The starting design is a helical minibinder of 63 residues that lays its first and third helices against an Lsr2 family protein from Actinomycetes.

Target sequence: MAKRTTVVIHDDLDGSEGASTVKFGLDGKAYEIDLSEAHEKELRKVLEKYVAAATQVSAQSTAASGRRKYGTGPVRRDTKHIREWLRGEGVEISDRGRIPTDLMNRYNAAH

Starting design: SPTDEEALRAFTKALRLMNQGRPREAMRELRRIMRRAERAGNKEALTLLKITYAIVKKNAERN

This is the structural model for those sequences.
Amino acid sequence: MAKRTTVVIHDDLDGSEGASTVKFGLDGKAYEIDLSEAHEKELRKVLEKYVAAATQVSAQSTAASGRRKYGTGPVRRDTKHIREWLRGEGVEISDRGRIPTDLMNRYNAAH
Amino acid sequence: SPTDEEALRAFTKALRLMNQGRPREAMRELRRIMRRAERAGNKEALTLLKITYAIVKKNAERN
């Protein structure tokens, strides 16, 4: 007999069933609240002009600390192929950590 | 509307008060502005304030 788990999320304002977790941030702090679809729409409506006026940043950009000086700006998967190319050139390099600037320059000169 | 702007200011102020360890003061501010939004008939502003109040209250109960 297979186990089946059902999670019912309740609206934080009125306790109704069928809510979803809504997440937002302010001043670098994350918040979440469980809202029905109707309450979520009301929240988005009151915030609409702020969102329209704001500069949107991606979650990937936030996670990457978007002011790092990567020339191409790619995430960890792109560094995997760089490490593989360097190893093909005979370079001893670790699987983790930062690629040294000299080695990045060597890669960029070849590509 | 003017009450939208009040509600948005109260939203940010209340979260800052909560984060300074002053959740009762945050809830008092929210209740004051909620009454004004209700009298103005501004349902979206009132919903934002209710959401903020719930966040502050839930945070205070965890501490």

The binder's first helix runs along a largely hydrophobic surface formed by the target's Phe24, Leu26, Tyr31 and Tyr50. Its third helix covers the target's Leu13, Ile33, Leu35, Leu43 and Val46. Around these contacts, salt bridges join binder Arg16, Glu44 and Lys58 to target Asp27, Lys45 and Asp12, respectively. Every structure here is predicted, and every binding outcome is inferred from those models rather than measured. Each step makes one substitution in the parent sequence, the best design up to that point.

The first step, Leu15Val in the binder's first helix, lowers predicted affinity. Leucine rests against target Leu26 and Tyr31, whereas the valine variant cannot be placed on the target with confidence. Valine is shorter and less favorable in a helix, so lost reach or a less stable helix may be responsible.

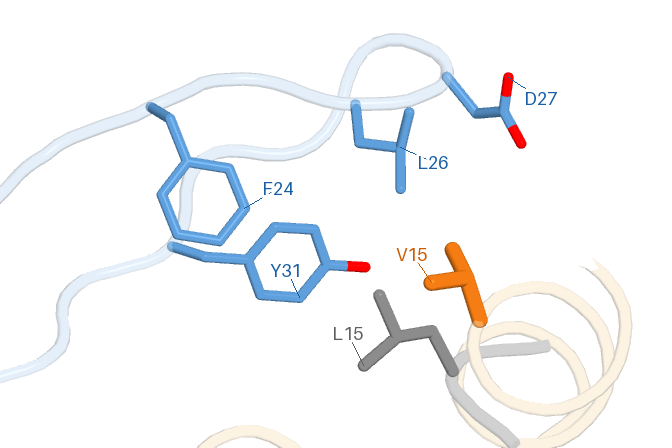
Leu15Val, with the old side chain in gray, the new one in orange, and target Phe24, Leu26, Asp27 and Tyr31 in blue. Only one of the repeated predictions is pictured each time, with dashes for its possible hydrogen bonds; a bond that most other predictions lack is treated as absent in the text.

With Phe11Tyr, one turn earlier, the binder is predicted to bind worse. The phenylalanine ring lies against target Phe24, and adding a hydroxyl leaves the binding mode uncertain. A plausible reason is the cost of burying a polar group without a hydrogen-bond partner.

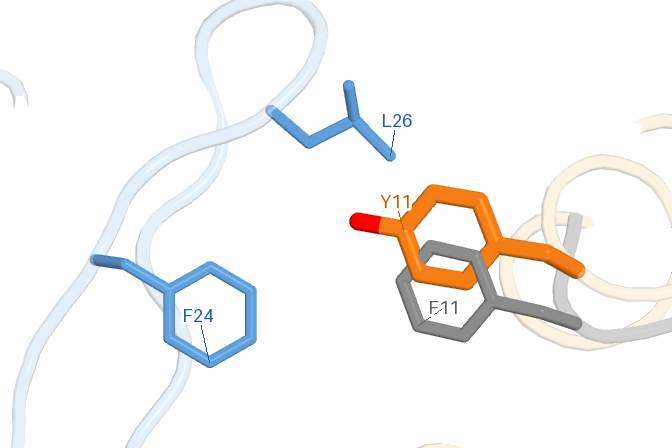
Phe11Tyr beside target Phe24 and Leu26.

Glu44Lys reverses a charge in the third helix and leaves predicted affinity about the same, so the parent sequence stays. The salt bridge to target Lys45 disappears, but lysine still lies against Lys45 and Val46. The ion pair seems to contribute little, as is common where water competes for the charges.

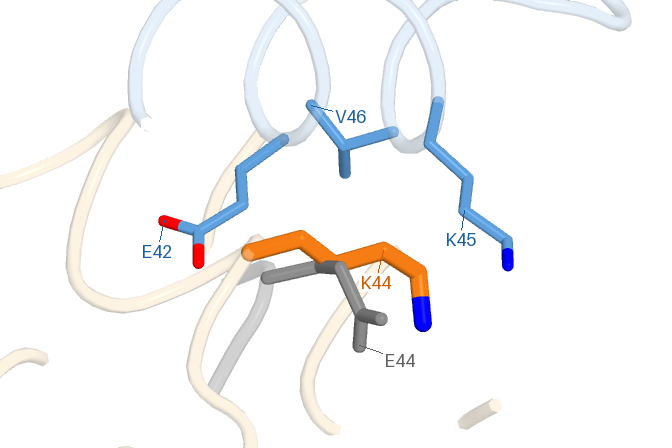
Glu44Lys with target Glu42, Lys45 and Val46.

Ile51Trp comes out behind in the prediction. From the middle of the third helix, isoleucine fits among target Leu13, Ile33, Leu35 and Leu43. No reliable arrangement emerges with tryptophan, whose double ring is probably too bulky for this aliphatic pocket.

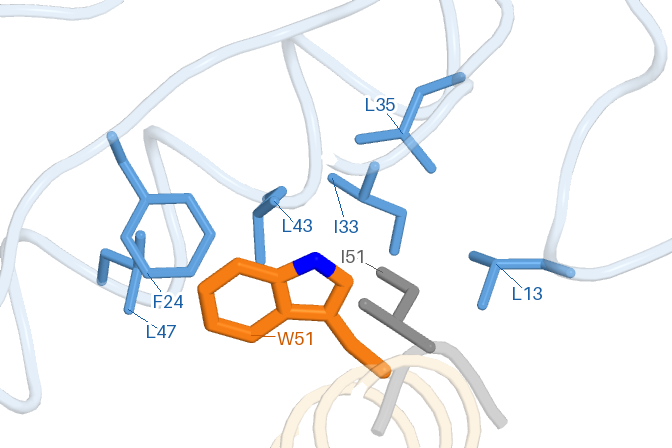
Ile51Trp among target Leu13, Phe24, Ile33, Leu35, Leu43 and Leu47.

After Leu8Met, near the start of the first helix, predicted affinity is much higher. Leucine contacts target Tyr50, and methionine keeps that contact while also reaching target Leu47. Its longer, unbranched chain may follow the hydrophobic surface more closely. This variant becomes the parent sequence.

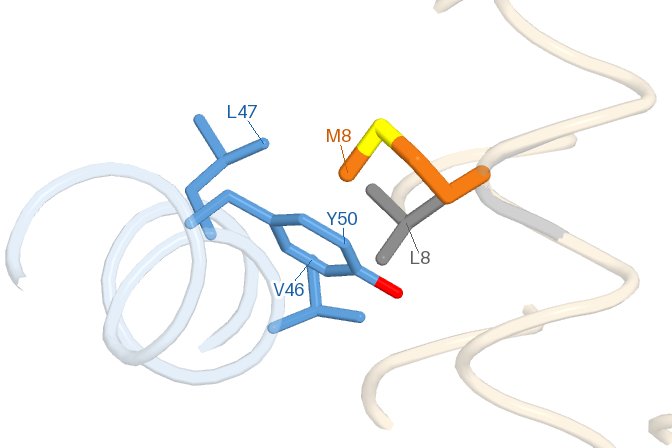
Leu8Met near target Val46, Leu47 and Tyr50, with the old binder laid onto the new pose.

The Thr47Lys variant is predicted to bind far worse. In the parent sequence, this third-helix threonine touches target His39 and Glu42 and hydrogen-bonds to the latter. Lysine could in principle pair with that glutamate, yet the complex is no longer confidently modelled. The site appears to suit a compact polar group better than a long charged one.

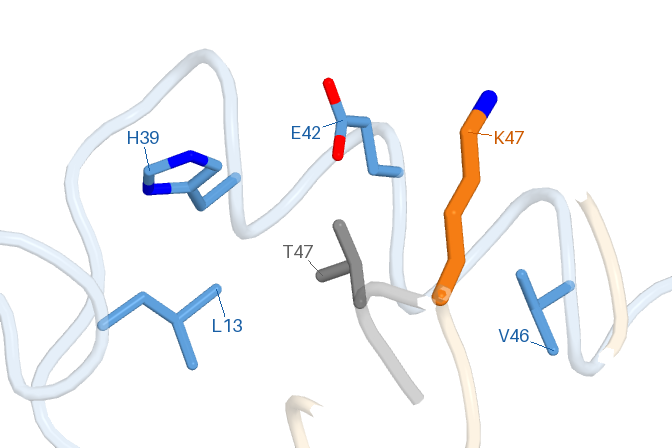
Thr47Lys with target Leu13, His39, Glu42 and Val46.

At the neighboring position, Leu48Tyr falls far behind in the prediction. Leucine sits against target Val46, while the tyrosine variant has no well-defined placement. A rigid ring with a polar tip may be hard to accommodate against the target's helix.

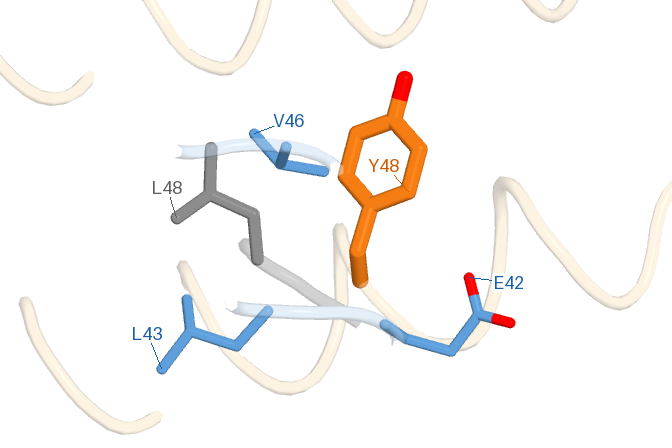
Leu48Tyr facing target Glu42, Leu43 and Val46.

Leu48Met, at the same site, gives lower predicted affinity. Methionine retains the contact with target Val46 and adds one with Leu43, so the contacts alone do not explain the result. Leucine's shape or lower flexibility may matter, and touching an extra residue is evidently no guarantee of a gain.

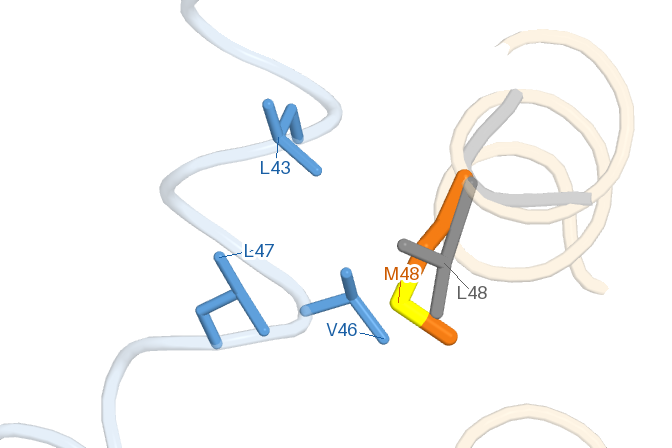
Leu48Met facing target Leu43, Val46 and Leu47.

Back in the first helix, Leu15Lys sharply lowers predicted affinity. Leucine's packing against target Leu26 and Tyr31 gives way to an uncertain binding mode, perhaps because a charge now faces a nonpolar patch. Together with the valine result, this suggests that the position needs both reach and hydrophobic character.

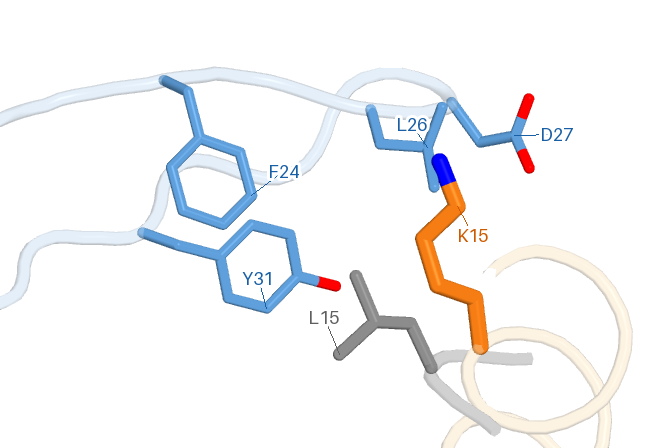
Leu15Lys near target Phe24, Leu26, Asp27 and Tyr31, with the variant laid onto the earlier design's pose.

With Met18Ile, the design is predicted to bind much worse. Methionine lies against target Tyr31, which isoleucine only grazes. Elsewhere, binder Ala54 gains a contact with target Asp12, but binder Arg16 loses its salt bridge to target Asp27 and binder Lys50 leaves target Leu13. The shorter, branched side chain may therefore alter how both helices are seated.

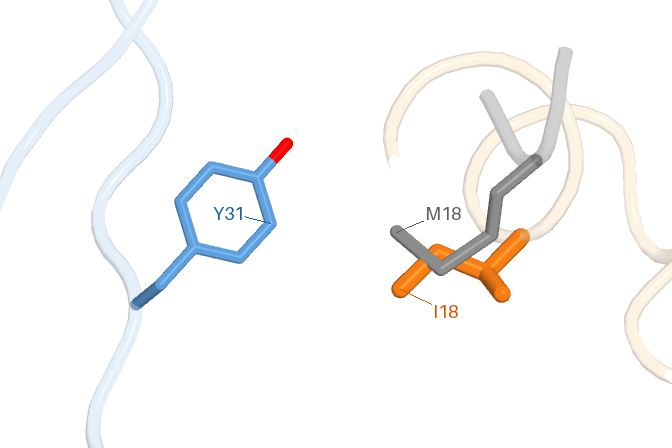
Met18Ile beside target Tyr31.

Glu44Asp shortens an acidic side chain and comes out behind in the prediction. In the current parent sequence, glutamate rests against target Glu42 and Lys45. Aspartate instead forms a salt bridge with Lys45 and touches Val46. These contacts offer no clear explanation, though aspartate's weaker preference for helices could contribute.

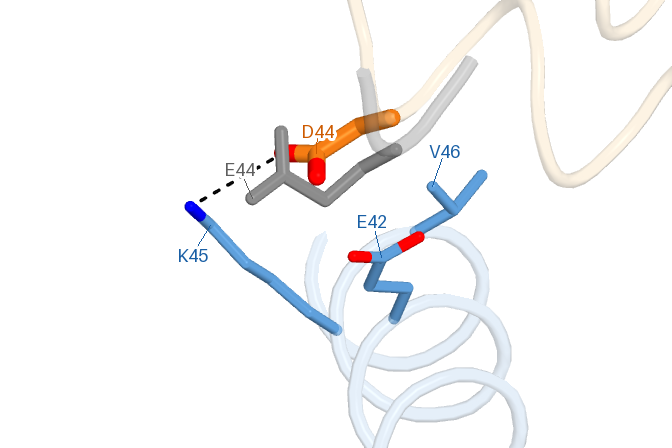
Glu44Asp with target Glu42, Lys45 and Val46.

For Lys50Phe, in the third helix, predicted affinity is far lower. Both side chains contact target Leu13, but the variant loses the hydrogen bond between binder Thr47 and target Glu42. The ring may disturb the nearby geometry, a reading consistent with the sensitivity of Thr47 itself.

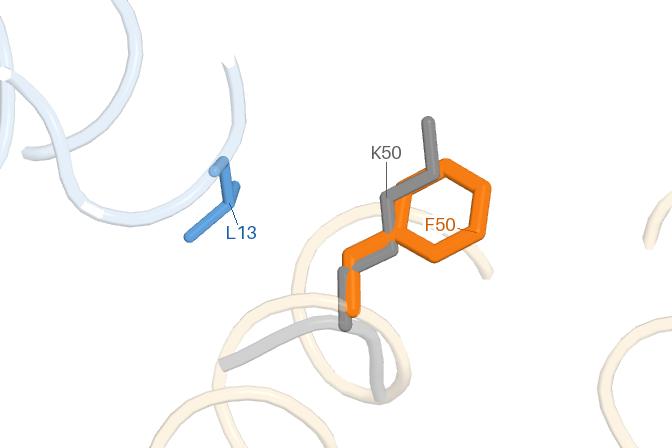
Lys50Phe beside target Leu13.

Ile51Val trims away a methyl group, and the binder is predicted to bind better. Valine touches the same target residues as isoleucine, namely Leu13, Ile33, Leu35 and Leu43, while binder Thr47 and Leu48 now also reach target Leu43. The smaller side chain may let the helix settle closer, which would also fit the tryptophan result. Val51 joins Met8 in the parent sequence.

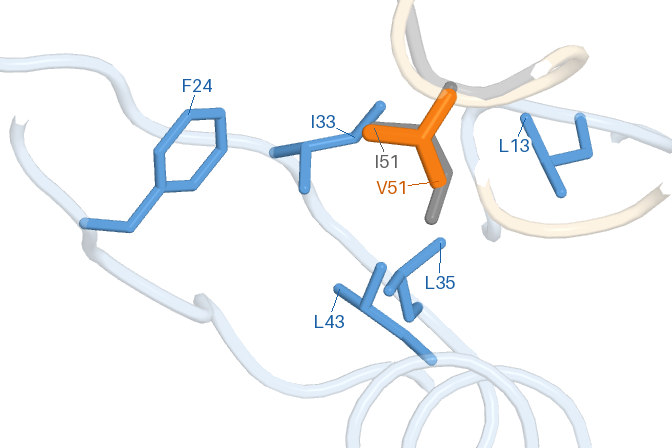
Ile51Val among target Leu13, Phe24, Ile33, Leu35 and Leu43.

Asn19Trp, at the end of the first helix, lowers predicted affinity. Like asparagine, tryptophan lies against target Lys29 and hydrogen-bonds to target Tyr31. The unchanged contacts leave the loss unexplained, although the large ring may be awkward to fit.

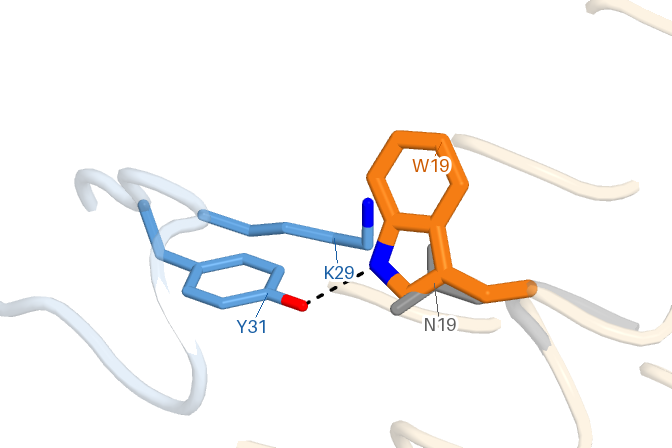
Asn19Trp with target Lys29 and Tyr31.

Asn19Gln comes out roughly level in the prediction. Glutamine preserves both the contact with target Lys29 and the hydrogen bond to Tyr31, suggesting that an amide of either length serves here. The parent sequence keeps asparagine.

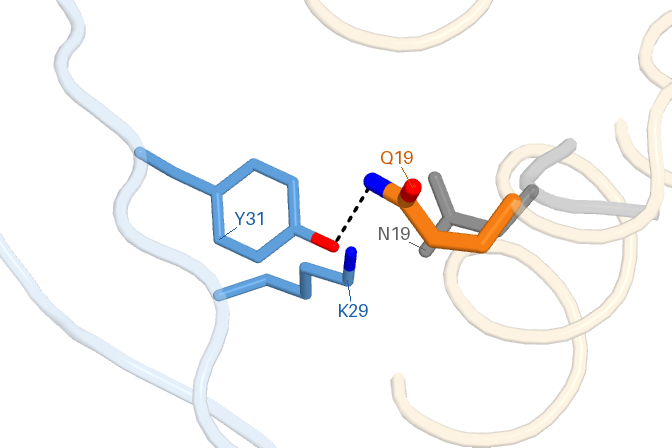
Asn19Gln with target Lys29 and Tyr31.

Toward the end of the third helix, Lys58Leu is predicted to make binding far worse. Lysine forms a salt bridge with target Asp12, whereas leucine finds no consistent partner. A bridge appears between binder Glu44 and target Lys45 without making up the difference, which suggests that the two ion pairs are of quite unequal value.

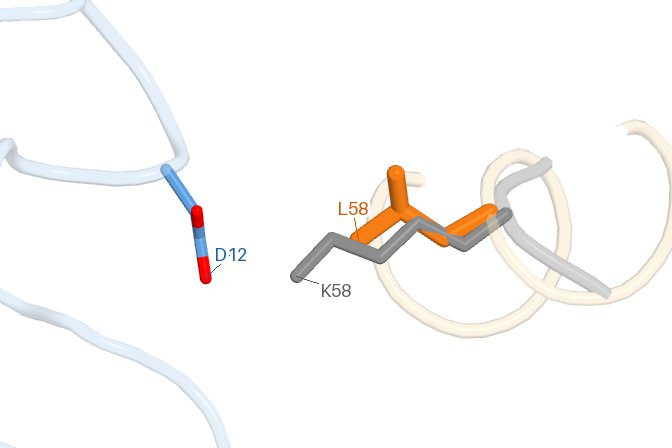
Lys58Leu near target Asp12.

Ala45Asp comes out behind in the prediction. Both alanine and aspartate only brush target Val46, and the contact changes lie elsewhere. Binder Glu44 gives up its contact with target Glu42 and gains salt bridges to target Lys45 and Lys49, while binder Ile55 reaches target Ile33. Binder Thr47 and Leu48, however, both lose target Leu43. The added charge may shift the third helix, trading close packing for less useful ion pairs.

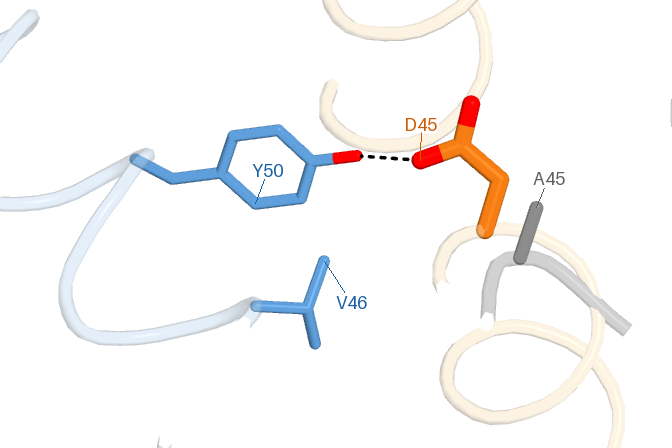
Ala45Asp near target Val46 and Tyr50.

The best design overall is Leu8Met/Ile51Val. Its predicted affinity is much higher than that of the starting design, and its interface is modelled with confidence.

Final sequence: SPTDEEAMRAFTKALRLMNQGRPREAMRELRRIMRRAERAGNKEALTLLKVTYAIVKKNAERN

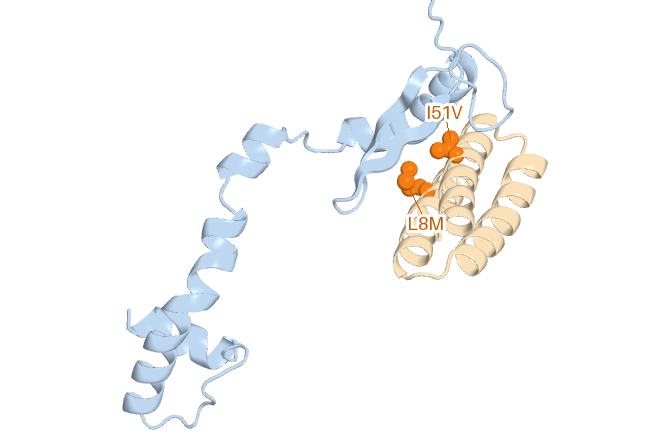
The final complex, with the target in pale blue, the binder in pale orange, and the Leu8Met/Ile51Val side chains as orange spheres.

Against this target, the predictions favor two helices bearing closely fitted hydrophobic side chains. On the binder's first helix, they prefer methionine at position 8 against target Tyr50, although its contact with target Leu47 does not persist in the final model. They also favor phenylalanine at 11 against target Phe24 and Leu26, leucine at 15 against Leu26 and Tyr31, and methionine at 18 against Tyr31. On the third helix, they prefer leucine at 48 against target Leu43 and Val46, and a small valine at 51 in the aliphatic pocket.

Among the polar positions, the predictions favor keeping binder Thr47 hydrogen-bonded to target Glu42, binder Lys58 paired with target Asp12, and binder Lys50 alongside target Leu13. Binder position 19 accepts either amide, and position 44 tolerates lysine, at least in the starting design. The models disfavor large aromatic rings at 19, 48, 50 and 51, a ring hydroxyl at 11, shorter beta-branched residues at 15 and 18, lysine at 15 or 47, and aspartate at 44 or 45. On this surface, the fit of a side chain appears to count for more in predicted affinity than added bulk or extra salt bridges.